The starting design is a nanobody modeled against a helix-turn-helix transcriptional regulator from Vibrio breoganii. All effects on binding described here are estimated from computed structures, and none has been tested experimentally.

Target: MYVSIDTVAQQIDSSTPTIYRWIDNGTFISPIQFPGRTVRFDSNELDTYFEGLKEGRDVTELVRGIISARSSSTVDKG

Starting nanobody: EVQLVESGGGLVQAGGSLRLSCVASGIPLSDLQMAWYRQPPGNERDWVATIVGSIPADADSVKGRFTVSRDNAKNTLYLQMNSLEPEDTATYYCWDIQNKIWGQGTLVTVSS

In silico complex, binder last:
């Protein structure tokens, strides 16, 4: 499922500018590009991010791992 | 300049409670991703709790006993510590995840 940044901001009681700042710092996952200049977050990646927080993982490494998995996923298509 | 100042530490008997405070200056706390860590004497710094927006996360060792929260109007991060055990003895630090800034720490000593 894919969700907008406005939906994410509401769910975590934050704001769109704050989330973009976290993305720029590498401490929140970046959205996925869709056609028509649309961006969306993958809810599975959001789940992985927040589960990683519950495990005490380093946030920067957690984000890098999630983003890296996108490339591995696309390469692994049969 | 971003600064974090912890307070509220002290000596407490096992089973007691303390509330730690971390006052941020130089940036609104609502813009930050924050965590609490602790360093027991002679040991490495251990993660205690994280808060991103309104979403808390806490280590299994403190789950159900510690609660992280924030008051954006006071620019203050809190750690409510209940049912304290001698193993909770440590210097507690708040951590600004995105700017990579530590506070100076506040010592908590739990006696049996």
């Amino acid at each position: 499922m894919y969700v907008s940044i406005d939906t994410v901001a509401q769910q975590i009681d934050s704001s769109t500018p704050t989330i973009y700042r976290w993305i720029d710092n590498g401490t929140f996952i970046s959205p996925i590009q869709f056609p028509g200049r649309t961006v969306r977050f993958d809810s599975n990646e959001l789940d992985t991010y927040f589960e990683g927080l519950k495990e005490g993982r380093d946030v920067t490494e957690l984000v890098r791992g999630i983003i890296s998995a996108r490339s591995s996923s696309t390469v692994d298509k049969g | 300049e971003v600064q974090l100042v912890e307070s509220g530490g002290g000596l407490v008997q096992a089973g007691g409670s303390l509330r730690l405070s971390c006052v941020a200056s130089g940036i609104p706390l609502s813009d930050l991703q924050m965590a609490w860590y602790r360093q027991p004497p002679g040991n490495e710094r251990d993660w205690v709790a994280t808060i991103v927006g309104s979403i808390p996360a806490d280590a299994d060792s403190v789950k159900g006993r510690f609660t992280v929260s924030r008051d954006n109007a006071k620019n203050t991060l809190y750690l409510q510590m209940n049912s304290l055990e001698p193993e909770d003895t440590a210097t507690y630090y708040c951590w600004d995840i995105q700017n990579k800034i530590w506070g100076q720490g506040t010592l908590v000593t739990v006696s049996s």

Residues are numbered sequentially along each chain, with no antibody numbering scheme. In CDR1, Asp31 forms a salt bridge with target Arg21 and hydrogen bonds with Thr18 and Trp22, while Gln33 lies against target Trp22 and Thr27. In CDR2, Val52, Ile55 and Ala57 cover the target's helical residues Ile12, Trp22, Phe50, Leu53 and Lys54, and Ser54 bonds to the backbone of Ile12. CDR3's Ile97 and Gln98 reach target Val59, Trp22 and Asn25, and framework Trp47 rests on target Gly56.

Each candidate is made from, and compared with, the best design so far, called the reference. Mutations are always in the nanobody.

Q: Is Gln33His a neutral change for predicted binding?

A: No, it is predicted to be highly detrimental. Gln33 hydrogen bonds to target Thr27 and Tyr49, whereas the histidine candidate cannot be placed reliably on the target. A rigid, polar ring may fit poorly beside Trp22, but no contacts are available to confirm that.

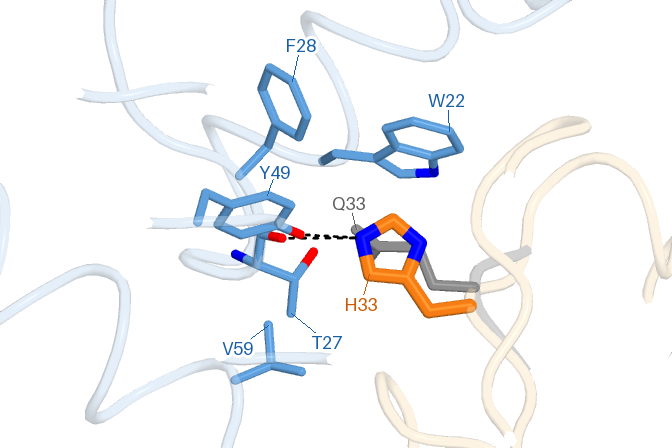
Gln33His near target Trp22, Thr27 and Tyr49, with the old side chain gray, the new one orange and target residues blue. Each close-up shows one of several predicted models, with close polar atoms joined by dashes; only those that persist from model to model count as bonds in the text.

Q: Evaluate Gln33Met: is the predicted binder better, worse or equivalent?

A: Better. Methionine gives up glutamine's hydrogen bonds, keeps the packing on target Trp22 and Thr27, and extends to Phe28 and Val59. This largely nonpolar pocket seems to prefer a hydrophobic chain. Nearby, the binder's Gln98 moves its hydrogen bonding from Trp22 to Asn25 and Thr27, and Ile97 leaves Val59. This candidate becomes the reference.

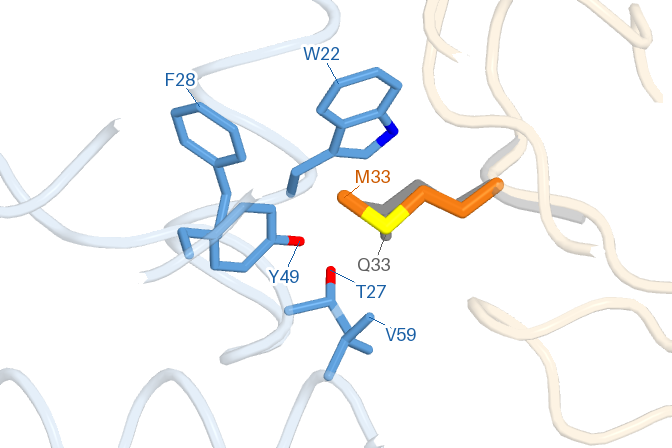
Gln33Met with target Trp22, Thr27, Phe28, Tyr49 and Val59.

Q: What does Ser54Thr do to modeled binding?

A: It weakens it. Threonine retains this CDR2 position's hydrogen bonds to the backbone of target Ile12 and adds contact with the loop residue Asp13. Since no bond is lost, the cause is uncertain, though the extra methyl group may crowd a tight backbone pairing. Serine stays.

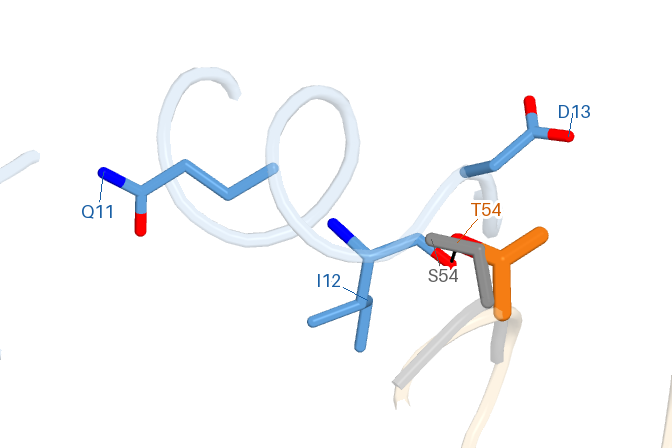
Ser54Thr beside target Gln11, Ile12 and Asp13.

Q: Is Met33Ile expected to be neutral for binding?

A: Yes, roughly neutral. The shorter, branched isoleucine still sits against target Trp22 and Thr27 but falls short of Phe28 and Val59. The binder's Ile97 takes over Val59, while Asp31 loses its bond to Thr18. Hydrophobic cover for Trp22 and Thr27 appears to matter more than reach. The reference keeps methionine.

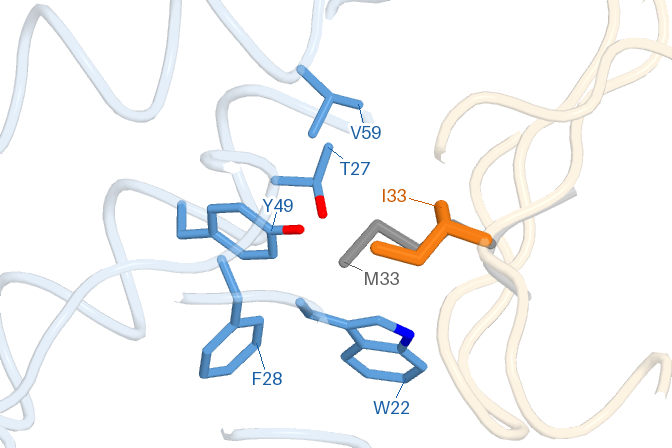
Met33Ile with target Trp22, Thr27, Phe28 and Val59.

Q: Does Ala57Val give a better, worse or equivalent binder in the model?

A: An equivalent one. Like alanine, valine at this CDR2 position leans on target Leu53 and Lys54. The binder's Trp47 gains contact with that pair and Ser54 bonds to Asp13, but Met33 slips from Phe28 and Val59, and Val52 from Leu53. These shifts may cancel, and valine is not adopted.

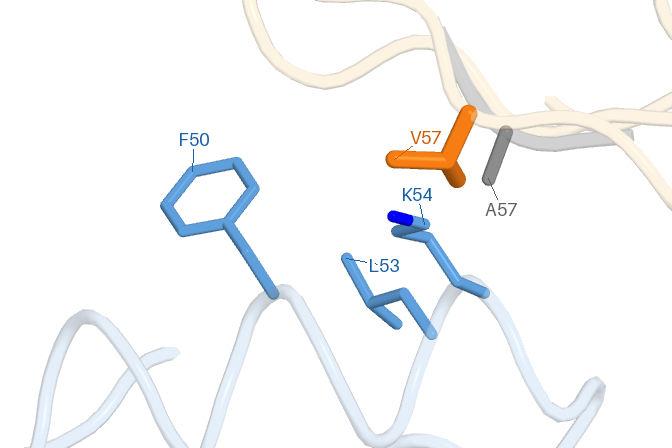
Ala57Val next to target Phe50, Leu53 and Lys54.

Q: What do Ser30Pro, Asp31Glu and Ser54Asp together do to predicted binding?

A: They weaken it. In CDR1, Pro30 only grazes the target, as serine does, and Glu31 keeps the Arg21 salt bridge but loses the Thr18 bond. Asp54 preserves the backbone pairing with target Ile12, yet loses serine's side-chain bond and puts a negative charge near target Asp13. Repulsion is a plausible cause, although no mutation is isolated here. The reference stands.

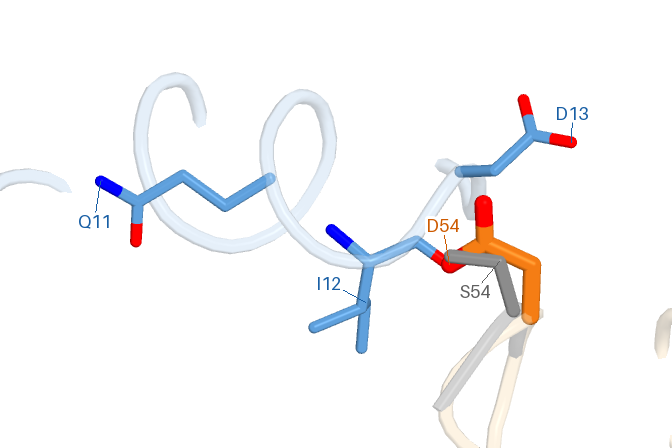
Ser54Asp beside target Gln11, Ile12 and Asp13.

Q: Is the combination of Asp31Glu, Pro56Ile and Gln98Asn neutral for predicted binding?

A: No, it is beneficial. Glu31 holds the salt bridge to target Arg21 without the Thr18 bond. Position 56, in CDR2, makes no lasting contact as either residue. In CDR3, the shorter Asn98 still bonds to target Thr27 but gives up glutamine's packing and its bond to Asn25. The binder's Val52 also leaves Phe50. These losses do not explain the improvement, and no single mutation can be credited. All three enter the reference.

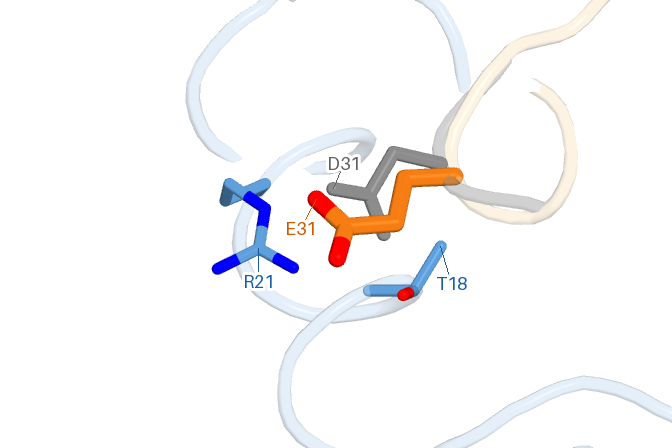
Asp31Glu with target Thr18 and Arg21.

Q: Evaluate Leu32Lys with Met33Arg and Thr50Val: is the expected binder better, worse or equivalent?

A: Far worse, with no dependable model of the complex. In the reference, CDR1's Leu32 brushes target Trp22, Met33 fills the pocket beside it, and CDR2's Thr50 touches target Leu53. Burying arginine's charge in that pocket would probably be costly, but the other mutations may share the blame. None is kept.

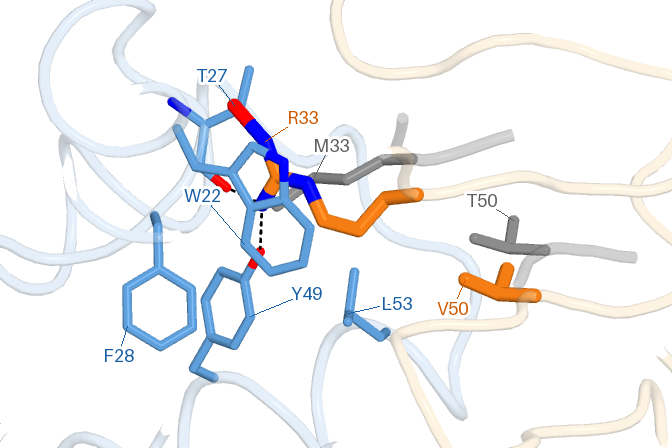
Met33Arg and Thr50Val among target Trp22, Thr27, Phe28, Tyr49 and Leu53.

Q: What do Met33Tyr, Thr50Tyr and Val52Trp do to computed binding?

A: They weaken it greatly, and no convincing bound arrangement emerges. The original side chains fit against target Trp22, Thr27, Phe28 and Leu53 at the center of the interface. Large aromatic rings at all three positions probably overfill that space, so the set is dropped.

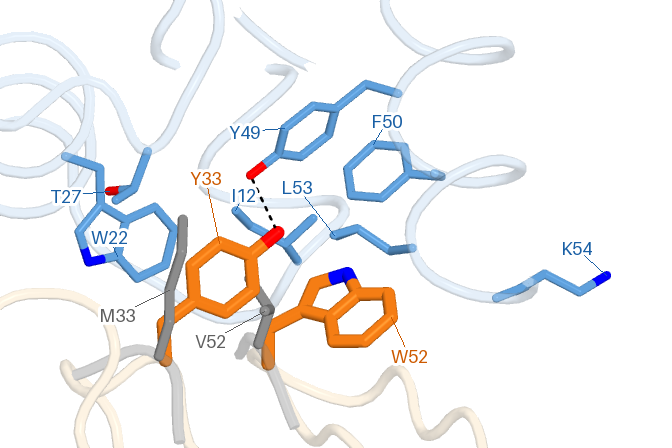
Met33Tyr and Val52Trp near target Trp22, Thr27, Phe50 and Leu53.

Q: Is Glu31Leu a neutral change for modeled binding?

A: Yes, about neutral. Leucine loses the salt bridge to target Arg21, packs against Thr18 instead, and keeps the backbone hydrogen bond to Trp22. The binder's Asn98 adds a backbone bond to Asn25. The salt bridge therefore looks replaceable, though glutamate remains in the reference.

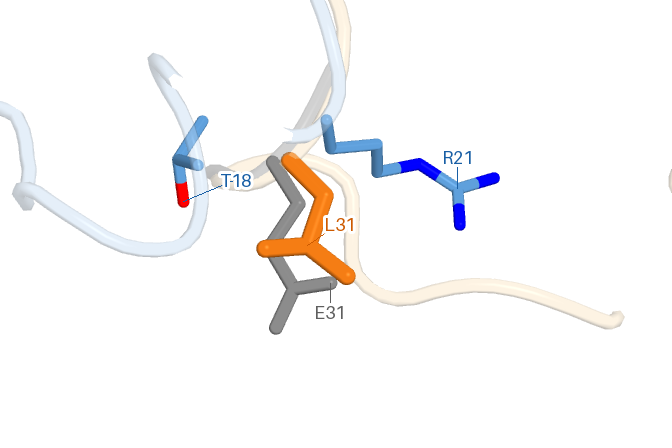
Glu31Leu with target Thr18 and Arg21.

Q: With Leu32Asn, Gly53Lys and Ser54Pro, is the predicted binder better, worse or equivalent?

A: Far worse. Asn32 gains a hydrogen bond to target Arg21, and Lys53 forms a salt bridge with target Asp13, which glycine scarcely reaches. However, Pro54 has neither a backbone NH nor a hydroxyl, and the bonds to target Ile12 disappear. The binder's Val52 also loses Trp22 and Leu53, and Met33 loses Phe28. The new polar contacts apparently cannot repay a disturbed CDR2, and the reference is unchanged.

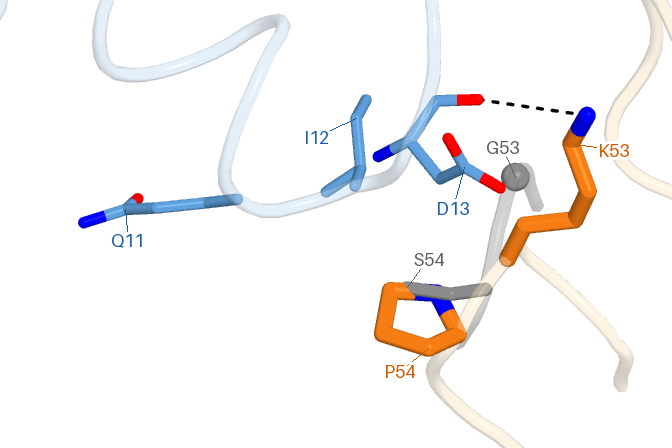
Ser54Pro and Gly53Lys beside target Gln11, Ile12 and Asp13.

Q: What is Leu32Ile expected to do to binding?

A: Nothing notable. Both isomers make only glancing contact with target Trp22, so the different branching presumably has little to act on. Leucine stays.

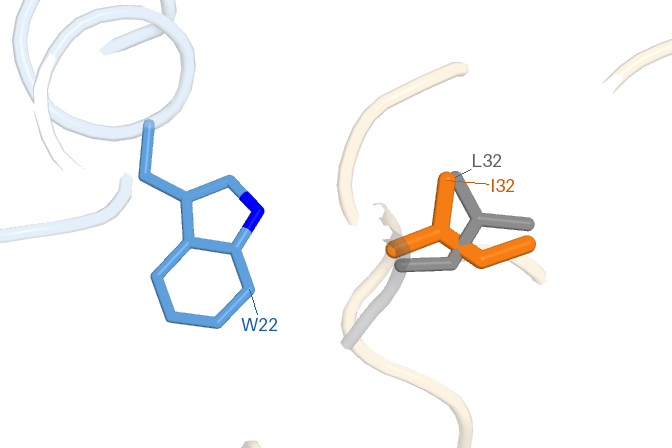
Leu32Ile near target Trp22.

Q: Is Ala57Gly neutral for predicted binding?

A: No, it is beneficial. Alanine rests on target Lys54, while glycine hardly meets either Lys54 or Leu53. The binder's Ile55, however, now packs against both. Removing the methyl group may give CDR2 the room or flexibility to settle its larger hydrophobic side chain onto this helix. This candidate is the new reference.

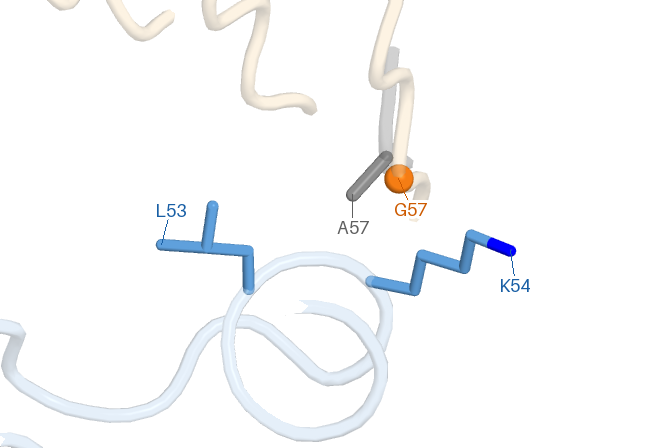
Ala57Gly next to target Leu53 and Lys54.

Q: Evaluate Glu31Asp: better, worse or equivalent in the model?

A: Equivalent. Aspartate restores the hydrogen bond to target Thr18 while keeping the Arg21 salt bridge and the backbone bond to Trp22. Either acid serves, which suggests that Asp31Glu contributed little to the earlier three-mutation gain. Glutamate is retained.

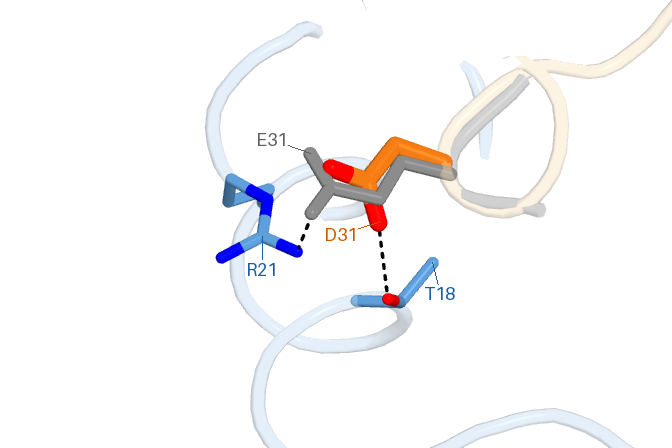
Glu31Asp with target Thr18 and Arg21.

Q: What does Gly57Tyr do to predicted binding?

A: It weakens it. Tyrosine lies against target Leu53 and Lys54, where glycine makes little contact, but the binder's Val52 and Ile55 both lose Leu53, and Ser54 shifts its packing from Ile12 to Asp13. The ring seems to displace more useful contacts than it supplies. Glycine stays.

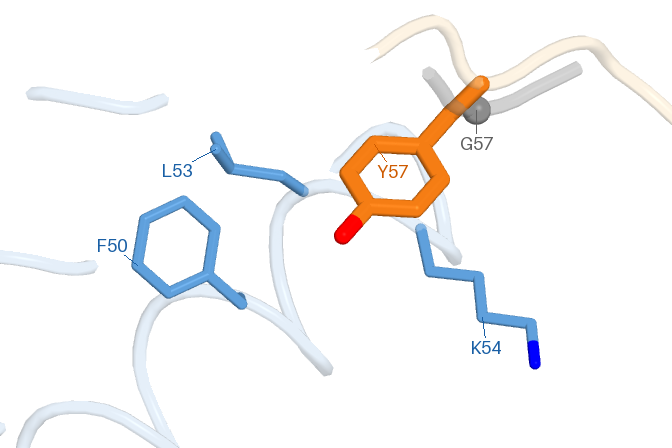
Gly57Tyr with target Phe50, Leu53 and Lys54.

Q: Is Ser30Arg a neutral change for computed binding?

A: Yes, essentially. At this edge of CDR1, serine and arginine alike only skim target Thr18, and the added charge finds no partner. It is not carried forward.

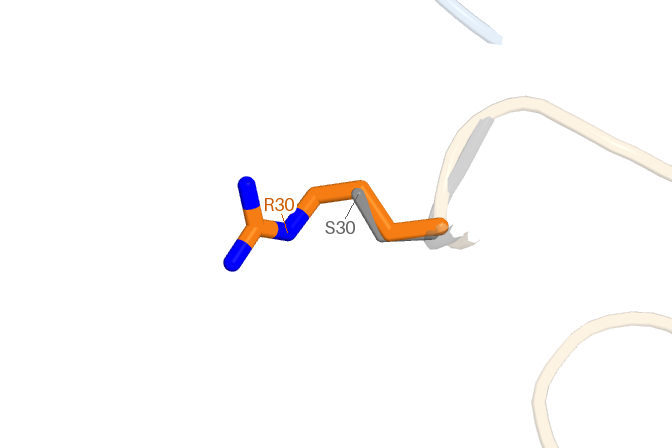
Ser30Arg, with no target residue close enough to draw.

Q: Do Glu31Trp, Gly57Tyr and Asp58Trp make a better, worse or equivalent predicted binder?

A: A far worse one. Trp31 swaps the salt bridge with target Arg21 for packing, Tyr57 presses on target Phe50, Leu53 and Lys54, and Trp58, like the aspartate it replaces in CDR2, remains peripheral. Meanwhile, the binder's Met33 loses Thr27, Val52 loses Leu53, and Ser54 no longer packs against Ile12. Tyr57 is unfavorable alone, and the tryptophans probably add to the cost. The reference stands.

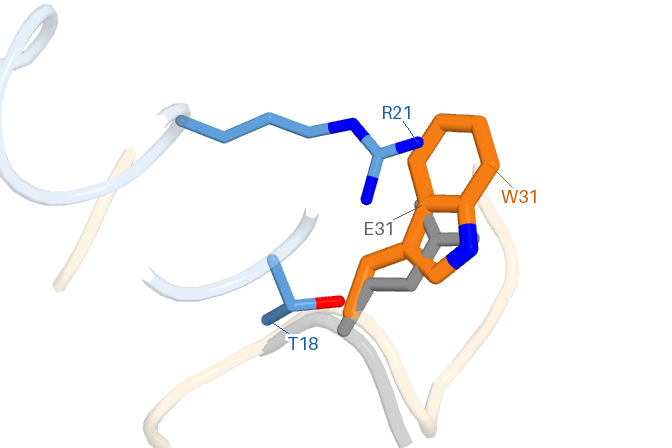
Glu31Trp with target Thr18 and Arg21.

The best design overall is the Ala57Gly candidate, which also carries Asp31Glu, Gln33Met, Pro56Ile and Gln98Asn. It is predicted to bind far better than the start, with a confidently modeled interface.

Final nanobody: EVQLVESGGGLVQAGGSLRLSCVASGIPLSELMMAWYRQPPGNERDWVATIVGSIIGDADSVKGRFTVSRDNAKNTLYLQMNSLEPEDTATYYCWDINNKIWGQGTLVTVSS

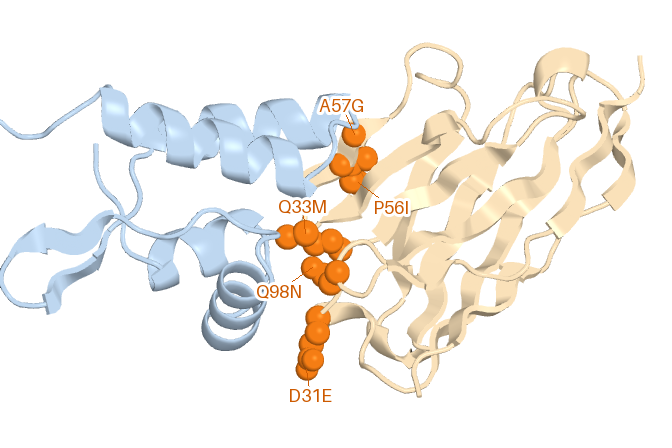
The final complex, with the target pale blue, the binder pale orange and the side chains that differ from the start as orange spheres.

For this target, the predictions favor a hydrophobic center of moderate bulk. Binder position 33 does best with methionine or isoleucine against target Trp22 and Thr27. Val52 and Ile55 cover target Ile12, Trp22, Phe50, Leu53 and Lys54, apparently helped by glycine at 57, and serine at 54 suits the backbone pairing with Ile12. Around this core, Asn98 bonds to target Asn25 and Thr27, Ile97 meets Val59, and Trp47 rests on Glu55 and Gly56. Position 31 accepts either acid or leucine, each keeping the backbone bond to Trp22, while 30 tolerates arginine and 32 isoleucine.

The predictions argue against histidine at 33, threonine at 54 and tyrosine at 57. With less certainty, since these appear only in combinations, they also disfavor arginine at 33, aspartate or proline at 54, and clusters of large aromatic residues. New contacts seem worth little when they come at the expense of the hold on target Ile12, Trp22 and Leu53.